# Side-chain swaps in an antibody Fv against a Frankiaceae serine/threonine protein kinase

The binder, an antibody Fv, covered a surface of β-strands and adjoining loops, rich in serine and threonine and interspersed with tryptophans and charged residues. This surface belonged to a serine/threonine protein kinase from Frankiaceae, possibly represented here by a single domain.

Target sequence: MAAPAPAPTSAAAPAAKPNPYTATQVCGSGYSQIDRHSLGSAMIYLLYDGSRNCVVTLKSGSGVGVAQAMGAWVQVEGSSTRQSDTGSFQYYAGPVYVTAPGKCVKWGGSHAGSTWTSGWEHCG

Starting Fv: VH: QVQLVQSGAEVKKPGASVKVSCKASGYTITDYWIHWVRQAPGQGLEWMGETIGYEGFGTYNEKFKGKATMTRDTSTSTAYMELSSLRSEDTAVYYCTIFLDEDVEYIYWGQGTLVTVSS VL: DIVMTQTPLSLSVTPGQPASISCRSSQSLVTSNGINFLEWYLQKPGQSPKLLIYKASKLFSGVPDRFSGSGSGTGFTLKISRVEAEDVGVYYCFQDDELPYTFGGGTKLEIK

Predicted structure:
Amino acid sequence: MAAPAPAPTSAAAPAAKPNPYTATQVCGSGYSQIDRHSLGSAMIYLLYDGSRNCVVTLKSGSGVGVAQAMGAWVQVEGSSTRQSDTGSFQYYAGPVYVTAPGKCVKWGGSHAGSTWTSGWEHCG
Amino acid sequence: QVQLVQSGAEVKKPGASVKVSCKASGYTITDYWIHWVRQAPGQGLEWMGETIGYEGFGTYNEKFKGKATMTRDTSTSTAYMELSSLRSEDTAVYYCTIFLDEDVEYIYWGQGTLVTVSS
Amino acid sequence: DIVMTQTPLSLSVTPGQPASISCRSSQSLVTSNGINFLEWYLQKPGQSPKLLIYKASKLFSGVPDRFSGSGSGTGFTLKISRVEAEDVGVYYCFQDDELPYTFGGGTKLEIK
Repeated sequence: MAAPAPAPTSAAAPAAKPNPYTATQVCGSGYSQIDRHSLGSAMIYLLYDGSRNCVVTLKSGSGVGVAQAMGAWVQVEGSSTRQSDTGSFQYYAGPVYVTAPGKCVKWGGSHAGSTWTSGWEHCG
Repeated sequence: QVQLVQSGAEVKKPGASVKVSCKASGYTITDYWIHWVRQAPGQGLEWMGETIGYEGFGTYNEKFKGKATMTRDTSTSTAYMELSSLRSEDTAVYYCTIFLDEDVEYIYWGQGTLVTVSS
Repeated sequence: DIVMTQTPLSLSVTPGQPASISCRSSQSLVTSNGINFLEWYLQKPGQSPKLLIYKASKLFSGVPDRFSGSGSGTGFTLKISRVEAEDVGVYYCFQDDELPYTFGGGTKLEIK
């Protein structure tokens, strides 16, 4: 009959380390999450306070606390530039902010060689 | 005024590599999205990819992944595109560009760099 | 990928006559707030492309007002009310709505 075998797993995944920061702490009180995208090893968050968008990329898992290449960015439609924060970080990249009343934003981030950028979204 | 000034024409053998430069004259390009566009002789324009910030941040057109590597050196306000394992079909004019910014009403295109791959 | 299809492939126009170029996208380029992420470029012989129209219908600074753009969603038109010799070149539509960004195949305009 079935053997329960709670033997130690031969390849136990490292325990996820909680990031001591939250997206709201980084972006500021009054910001609420309106979207997110997983990079697997990090999460990109889009937050809004009624006036400004804020983007932050937060590490998750075993990389938390280890300095690694990361980025966060946001671009307003009609702009050829971005608000960005890139570098070697232990916990998060960002915050980056834009005011985009009635305009679309394109947002994204990176961690450890993974990169993602949205299409034009949140157009209000 | 800002200009994007590209390196000169190159003639290469198949299998070689080439690195095209794109310098922002008179300004630092630290915050600009830099795009690369190619045009094979007698053909249309193809978007190759974009970068922002430090090396490796951005999106490549899937067609050019593994062929093109886009980097930049912010200390010299210069963007680069390297093409590896050149073949004759890589013969084209390569442009760097900063697309329209509505607020400052600027758009910039480099003058183009002809890369010729011939045996 | 969004496919951009231009028609016609070429035009021969008598100076002073109108010209019209069509561009169709394989999916909608309009956002929920009515913005079309569609541009028109002219590449004159031997030159880099130059922007004419952005957001489907807005005329870029310095472009003559004989150029106009219209359309929404998947169908777009560039019009030249009176063609001049300086208008010779290849016209491209371009979408920057969704990655990868894509150009139309081009429309060559010549003077008869």

All structures and effects on binding were predicted by computer rather than measured. Residues are numbered sequentially along each chain, not by an antibody convention. Each mutant was built on and compared with the current lead, initially the starting Fv.

## 1. Heavy-chain G53V and D101P

The predicted effect of heavy-chain G53V with D101P was strongly negative. G53 had no stable contact, whereas D101 lay against target S79 and S80 and hydrogen-bonded to S80. The mutant could not be placed reliably. Proline removes the carboxylate and constrains the backbone, a plausible cause, although valine may have contributed.

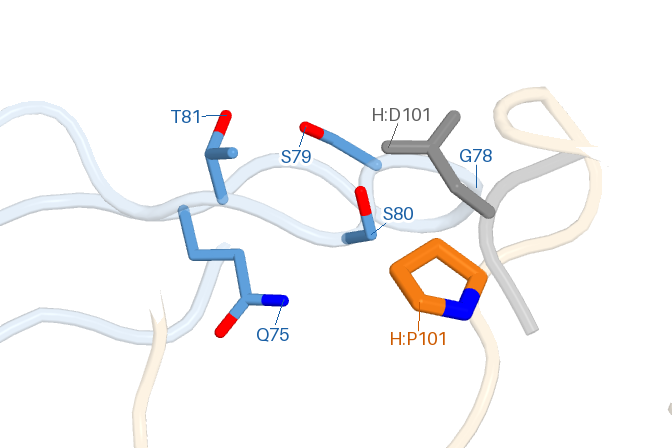
Heavy-chain D101P beside target S79 and S80, with the old side chain gray, the new one orange and target residues blue. In every panel, a dashed line is a polar contact in that particular model; some don't hold up in repeat predictions, and the text doesn't count them.

## 2. Heavy-chain F99M and E102L

Heavy-chain F99M plus E102L was expected to hurt greatly. F99 had grazed target S80, while E102 rested on target G78 and shared a backbone hydrogen bond with it. No dependable binding geometry emerged, perhaps because the swaps reshaped CDR-H3.

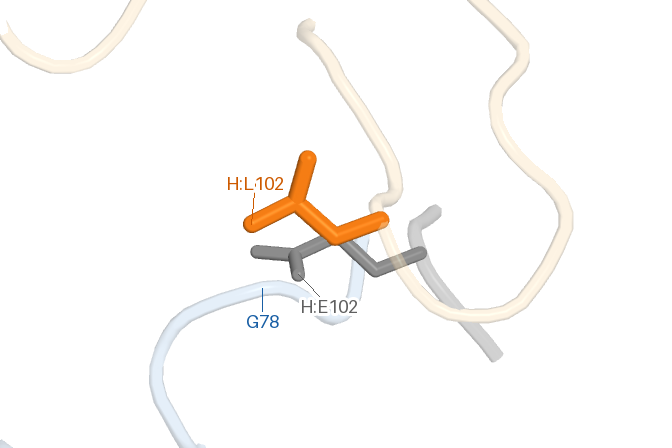
Heavy-chain E102L beside target G78.

## 3. Heavy-chain G53W and E102Y

Combining heavy-chain G53W and E102Y had a negative predicted effect. Aromatic rings replaced a glycine without a steady partner and the glutamate bound to target G78. The mutant's position was uncertain, so contacts could not identify the cause.

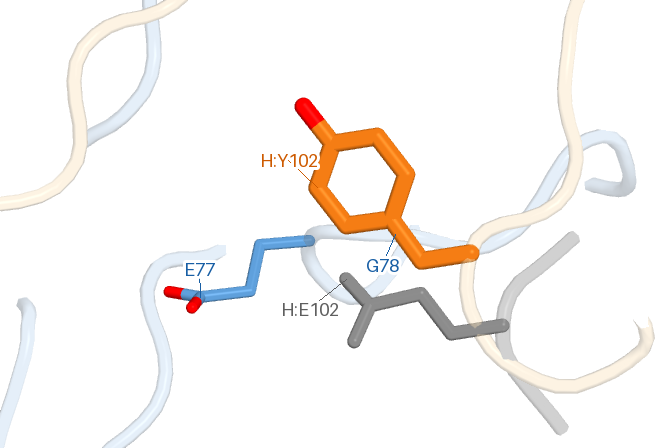
Heavy-chain E102Y near target E77 and G78.

## 4. Heavy-chain W33A

Heavy-chain W33A was expected to help, and this mutant became the current lead. Tryptophan had pressed against target W73 and hydrogen-bonded to Q75. Alanine only brushed target S80 and R82, and heavy-chain F57 also lost its contact with target W73. Improvement despite these losses suggested that the bulky indole had kept CDR-H1 from settling against the target's S80–R82 stretch.

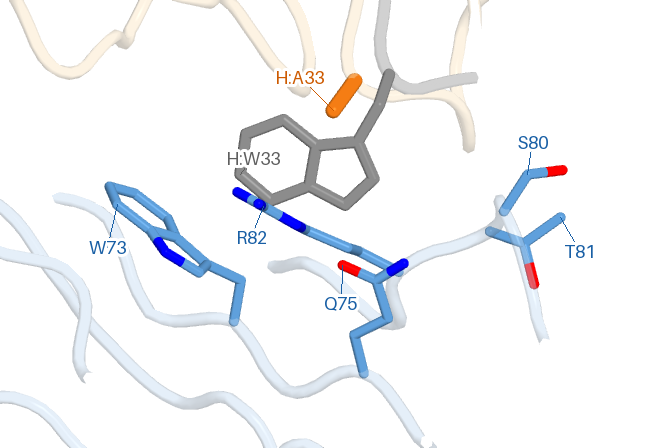
Heavy-chain W33A among target W73, Q75, S80 and R82.

## 5. Heavy-chain G53E and I98Y

For heavy-chain G53E with I98Y, the predicted effect was large and negative. G53 had lightly touched target S84 and T86, and I98 had skimmed target S80. No reliable complex was obtained. Either larger side chain may have lacked room.

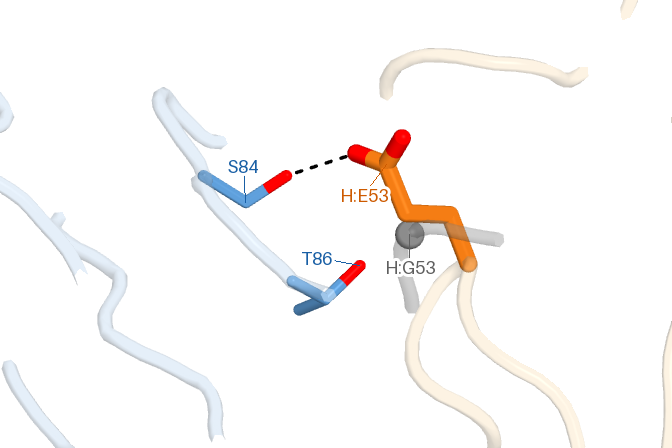
Heavy-chain G53E facing target S84 and T86.

## 6. Heavy-chain A33K

Heavy-chain A33K was expected to hurt severely. Alanine had sat just within reach of target S80 and R82, but the lysine mutant had no trustworthy placement. Lysine probably restored crowding while bringing a positive charge near that arginine.

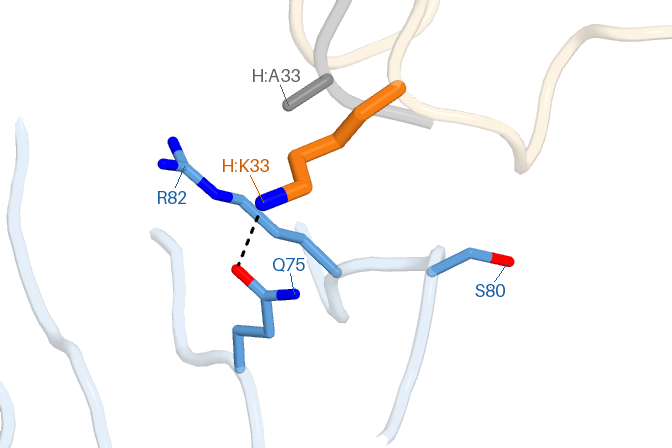
Heavy-chain A33K near target Q75, S80 and R82.

## 7. Heavy-chain G53S and light-chain I35P

Heavy-chain G53S with light-chain I35P gave a negative predicted effect. Both firmed up marginal contacts, serine with target T86 and proline with target E77, and heavy-chain A33 gained a backbone hydrogen bond with target S80. However, hydrogen bonds from heavy-chain Y54 to target T86 and light-chain N33 to target G102 disappeared, as did light-chain T31's contact with target C104. Removing glycine or adding proline may have displaced neighboring residues.

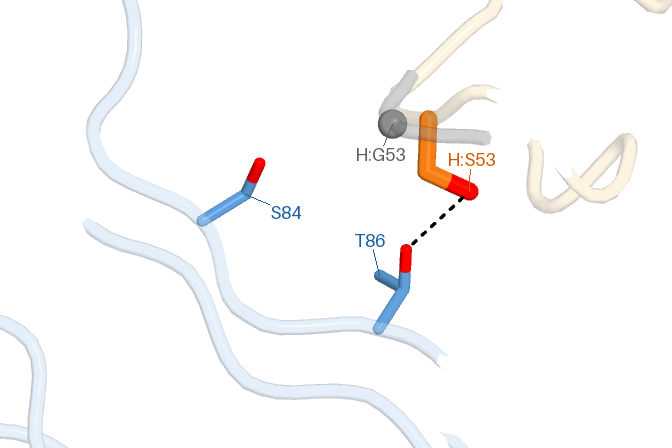
Heavy-chain G53S beside target S84 and T86.

## 8. Heavy-chain E50Q and T59M

The predicted effect of heavy-chain E50Q and T59M was strongly negative. E50 had formed a salt bridge with target R82, and T59 a hydrogen bond to target T117. The mutant's binding mode was unresolved. Glutamine lacks the charge and methionine the hydroxyl, and either loss could have mattered.

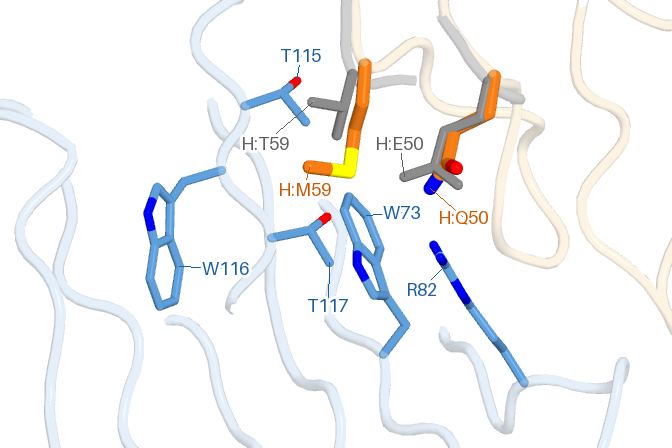
Heavy-chain T59M and E50Q, overlaid on the earlier design's pose, near target W73, R82, T115 and T117.

## 9. Heavy-chain E102H and light-chain T31E

Heavy-chain E102H together with light-chain T31E was expected to hurt. Histidine kept the contacts with target G78, and glutamate those with target C104 and C123. Elsewhere, heavy-chain F57 regained target W73 and light-chain N33 hydrogen-bonded to target E77. These gains were perhaps outweighed by losing light-chain K55's salt bridge with E77 and light-chain D96's backbone hydrogen bond to target K106.

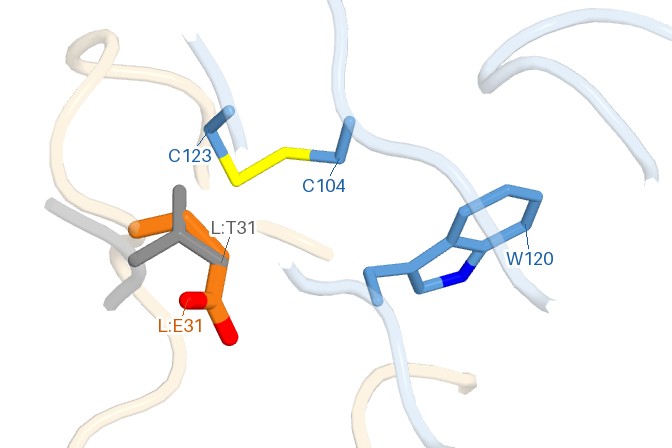
Light-chain T31E beside target C104, W120 and C123.

## 10. Heavy-chain Y32F and light-chain I35V

Heavy-chain Y32F with light-chain I35V had an essentially neutral predicted effect, and neither swap was retained. Phenylalanine lay against target S80 and T81 as tyrosine had, suggesting that the hydroxyl was dispensable. Valine met target E77 more fully than isoleucine, without evident benefit.

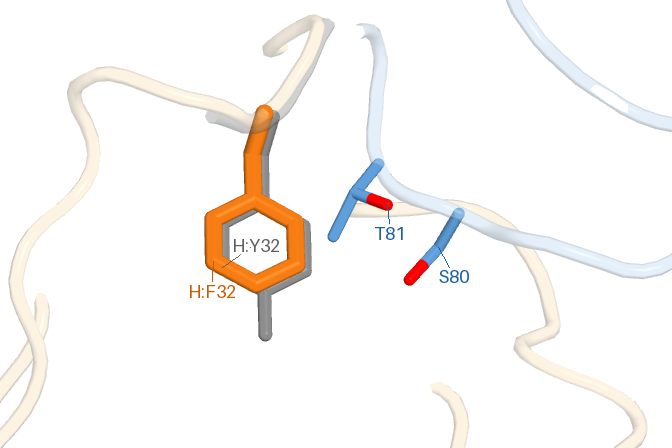
Heavy-chain Y32F next to target S80 and T81.

## 11. Heavy-chain E105D and light-chain E98R

Pairing heavy-chain E105D with light-chain E98R had a positive predicted effect, and both entered the current lead. Neither glutamate had a stable target contact, nor did the new aspartate. Arginine merely grazed target G119, while heavy-chain A33 settled against target R82. These small changes did not clearly explain the gain.

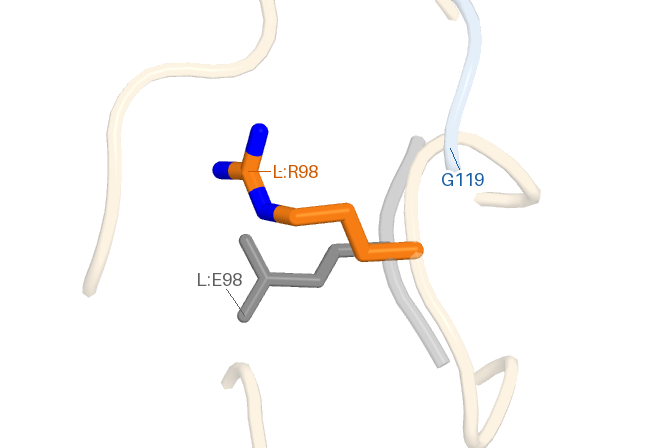
Light-chain E98R near target G119.

## 12. Heavy-chain D101N and light-chain D97E

Heavy-chain D101N plus light-chain D97E was expected to hurt. Asparagine still touched target S79 but lost aspartate's packing and hydrogen bonds with S80. Light-chain E97 preserved the backbone hydrogen bond with target W120. The heavy-chain swap was therefore the likelier cause, since an amide is a weaker hydrogen-bond acceptor than a carboxylate.

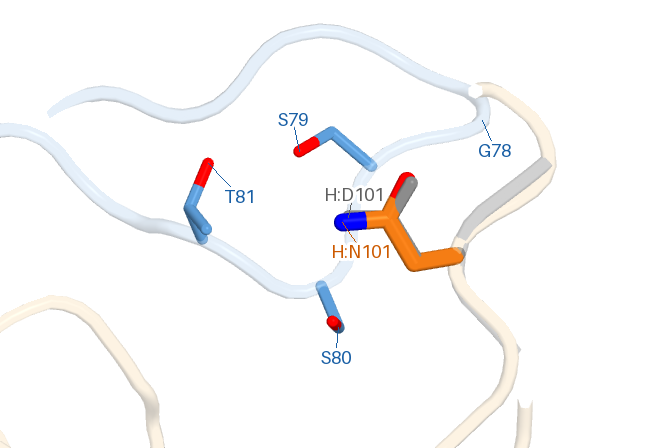
Heavy-chain D101N beside target S79 and S80.

## 13. Light-chain D96L

Light-chain D96L alone had a negative predicted effect. Its backbone still hydrogen-bonded to target W120, but no longer to K106. Aspartate may have helped position CDR-L3 or complemented that lysine's charge in a way that nonpolar leucine could not.

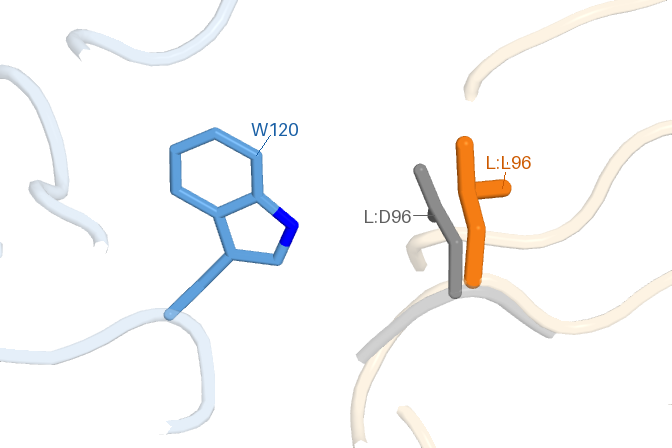
Light-chain D96L near target W120.

## 14. Heavy-chain A33V and light-chain T31V

Heavy-chain A33V with light-chain T31V was expected to help, and both were carried forward. Heavy-chain V33 stayed against target R82 and added a backbone hydrogen bond with S80. Light-chain V31 kept target C123 and exchanged C104 for W120. Light-chain D97 also gained packing against W120 and a backbone hydrogen bond to target K106. Compact, nonpolar valine plausibly suited both sites, but neither swap was tested alone.

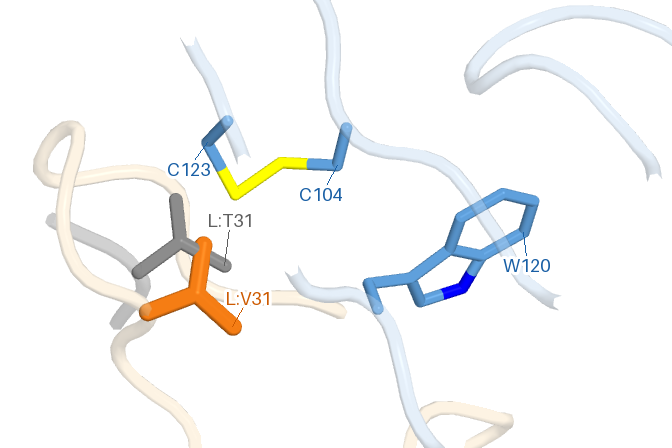
Light-chain T31V among target C104, W120 and C123.

## 15. Heavy-chain T59V and light-chain N33T

The predicted effect of heavy-chain T59V and light-chain N33T was positive, making this mutant the current lead. Heavy-chain T59 had by then only skimmed target T115 and T117, whereas valine nestled against W73 and T115. Light-chain T33 preserved asparagine's contact with target C123. Replacing a hydroxyl with a methyl beside the target's indole may have helped, although the two contributions were not separated.

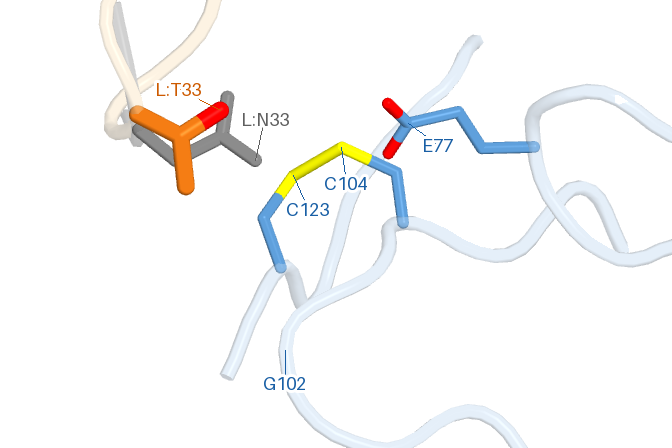
Light-chain N33T near target E77, G102, C104 and C123.

## 16. Heavy-chain F57R and I98Y

Heavy-chain F57R combined with I98Y was expected to hurt greatly. F57 had covered target W73, T86 and S110, while I98 just reached target S80. The mutant could not be positioned with confidence. Exchanging an aromatic ring for a charged group may have spoiled that packing, but I98Y, also present in mutant 5, could equally have been responsible.

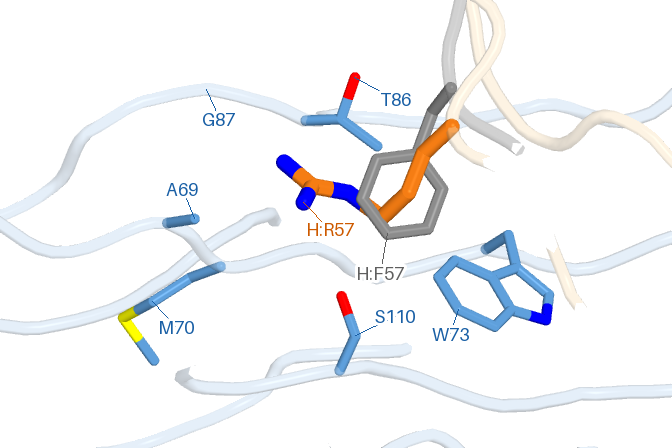
Heavy-chain F57R facing target W73, T86 and S110.

## 17. Heavy-chain V33W and light-chain R98E

Heavy-chain V33W and light-chain R98E, both reversions, had a strongly negative predicted effect. Tryptophan kept target R82 and reached W73, but lost the backbone hydrogen bond with S80. Glutamate still brushed target K106 but no longer G119. Light-chain V31 lost its contact with target W120, light-chain D97 its hydrogen bond there, and light-chain K55 its packing against target E77. This was consistent with bulk at heavy-chain position 33 shifting the Fv, though the charge reversal may have contributed.

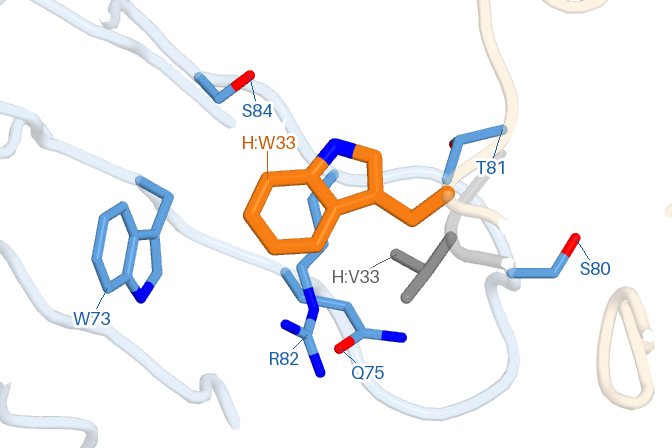
Heavy-chain V33W among target W73, Q75, S80 and R82.

## The resulting design and the target's preferences

Mutant 15 was the best design overall, with predicted binding far better than that of the starting Fv. It carried heavy-chain W33V, T59V and E105D, and light-chain T31V, N33T and E98R.

Final Fv: VH: QVQLVQSGAEVKKPGASVKVSCKASGYTITDYVIHWVRQAPGQGLEWMGETIGYEGFGVYNEKFKGKATMTRDTSTSTAYMELSSLRSEDTAVYYCTIFLDEDVDYIYWGQGTLVTVSS VL: DIVMTQTPLSLSVTPGQPASISCRSSQSLVVSTGINFLEWYLQKPGQSPKLLIYKASKLFSGVPDRFSGSGSGTGFTLKISRVEAEDVGVYYCFQDDRLPYTFGGGTKLEIK

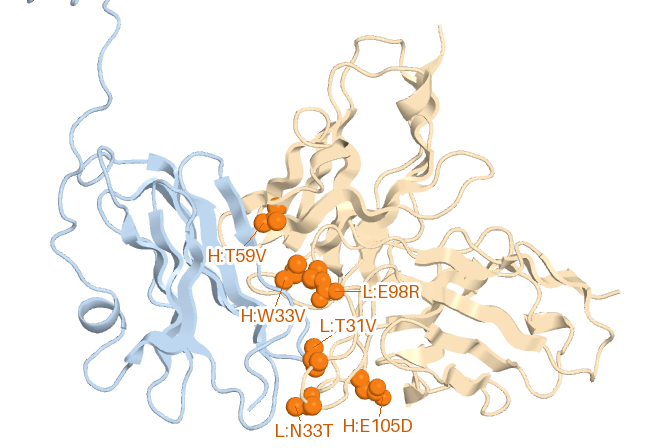
The final complex, with the target pale blue, the binder pale orange and side chains that differ from the start as orange spheres.

Along the target's G78–R82 loop, the predictions favored a small nonpolar residue at heavy-chain position 33 and accepted either tyrosine or phenylalanine at 32. Heavy-chain acids completed this region: D101 hydrogen-bonded to target S80, E50 paired with target R82, and E102 held target G78 through its backbone.

Around the target's tryptophans, the favored design used hydrophobic side chains: heavy-chain I52, F57 and V59 at W73, and light-chain V31 and F37 at W120. Light-chain K55 supplied a positive charge for target E77, while the backbones of light-chain D96 and D97 engaged target K106 and W120.

The predictions argued most directly against tryptophan or lysine at heavy-chain position 33 and leucine at light-chain position 96. On weaker evidence, from paired swaps only, they also favored leaving heavy-chain E50, G53, F57, I98, D101 and E102 unchanged.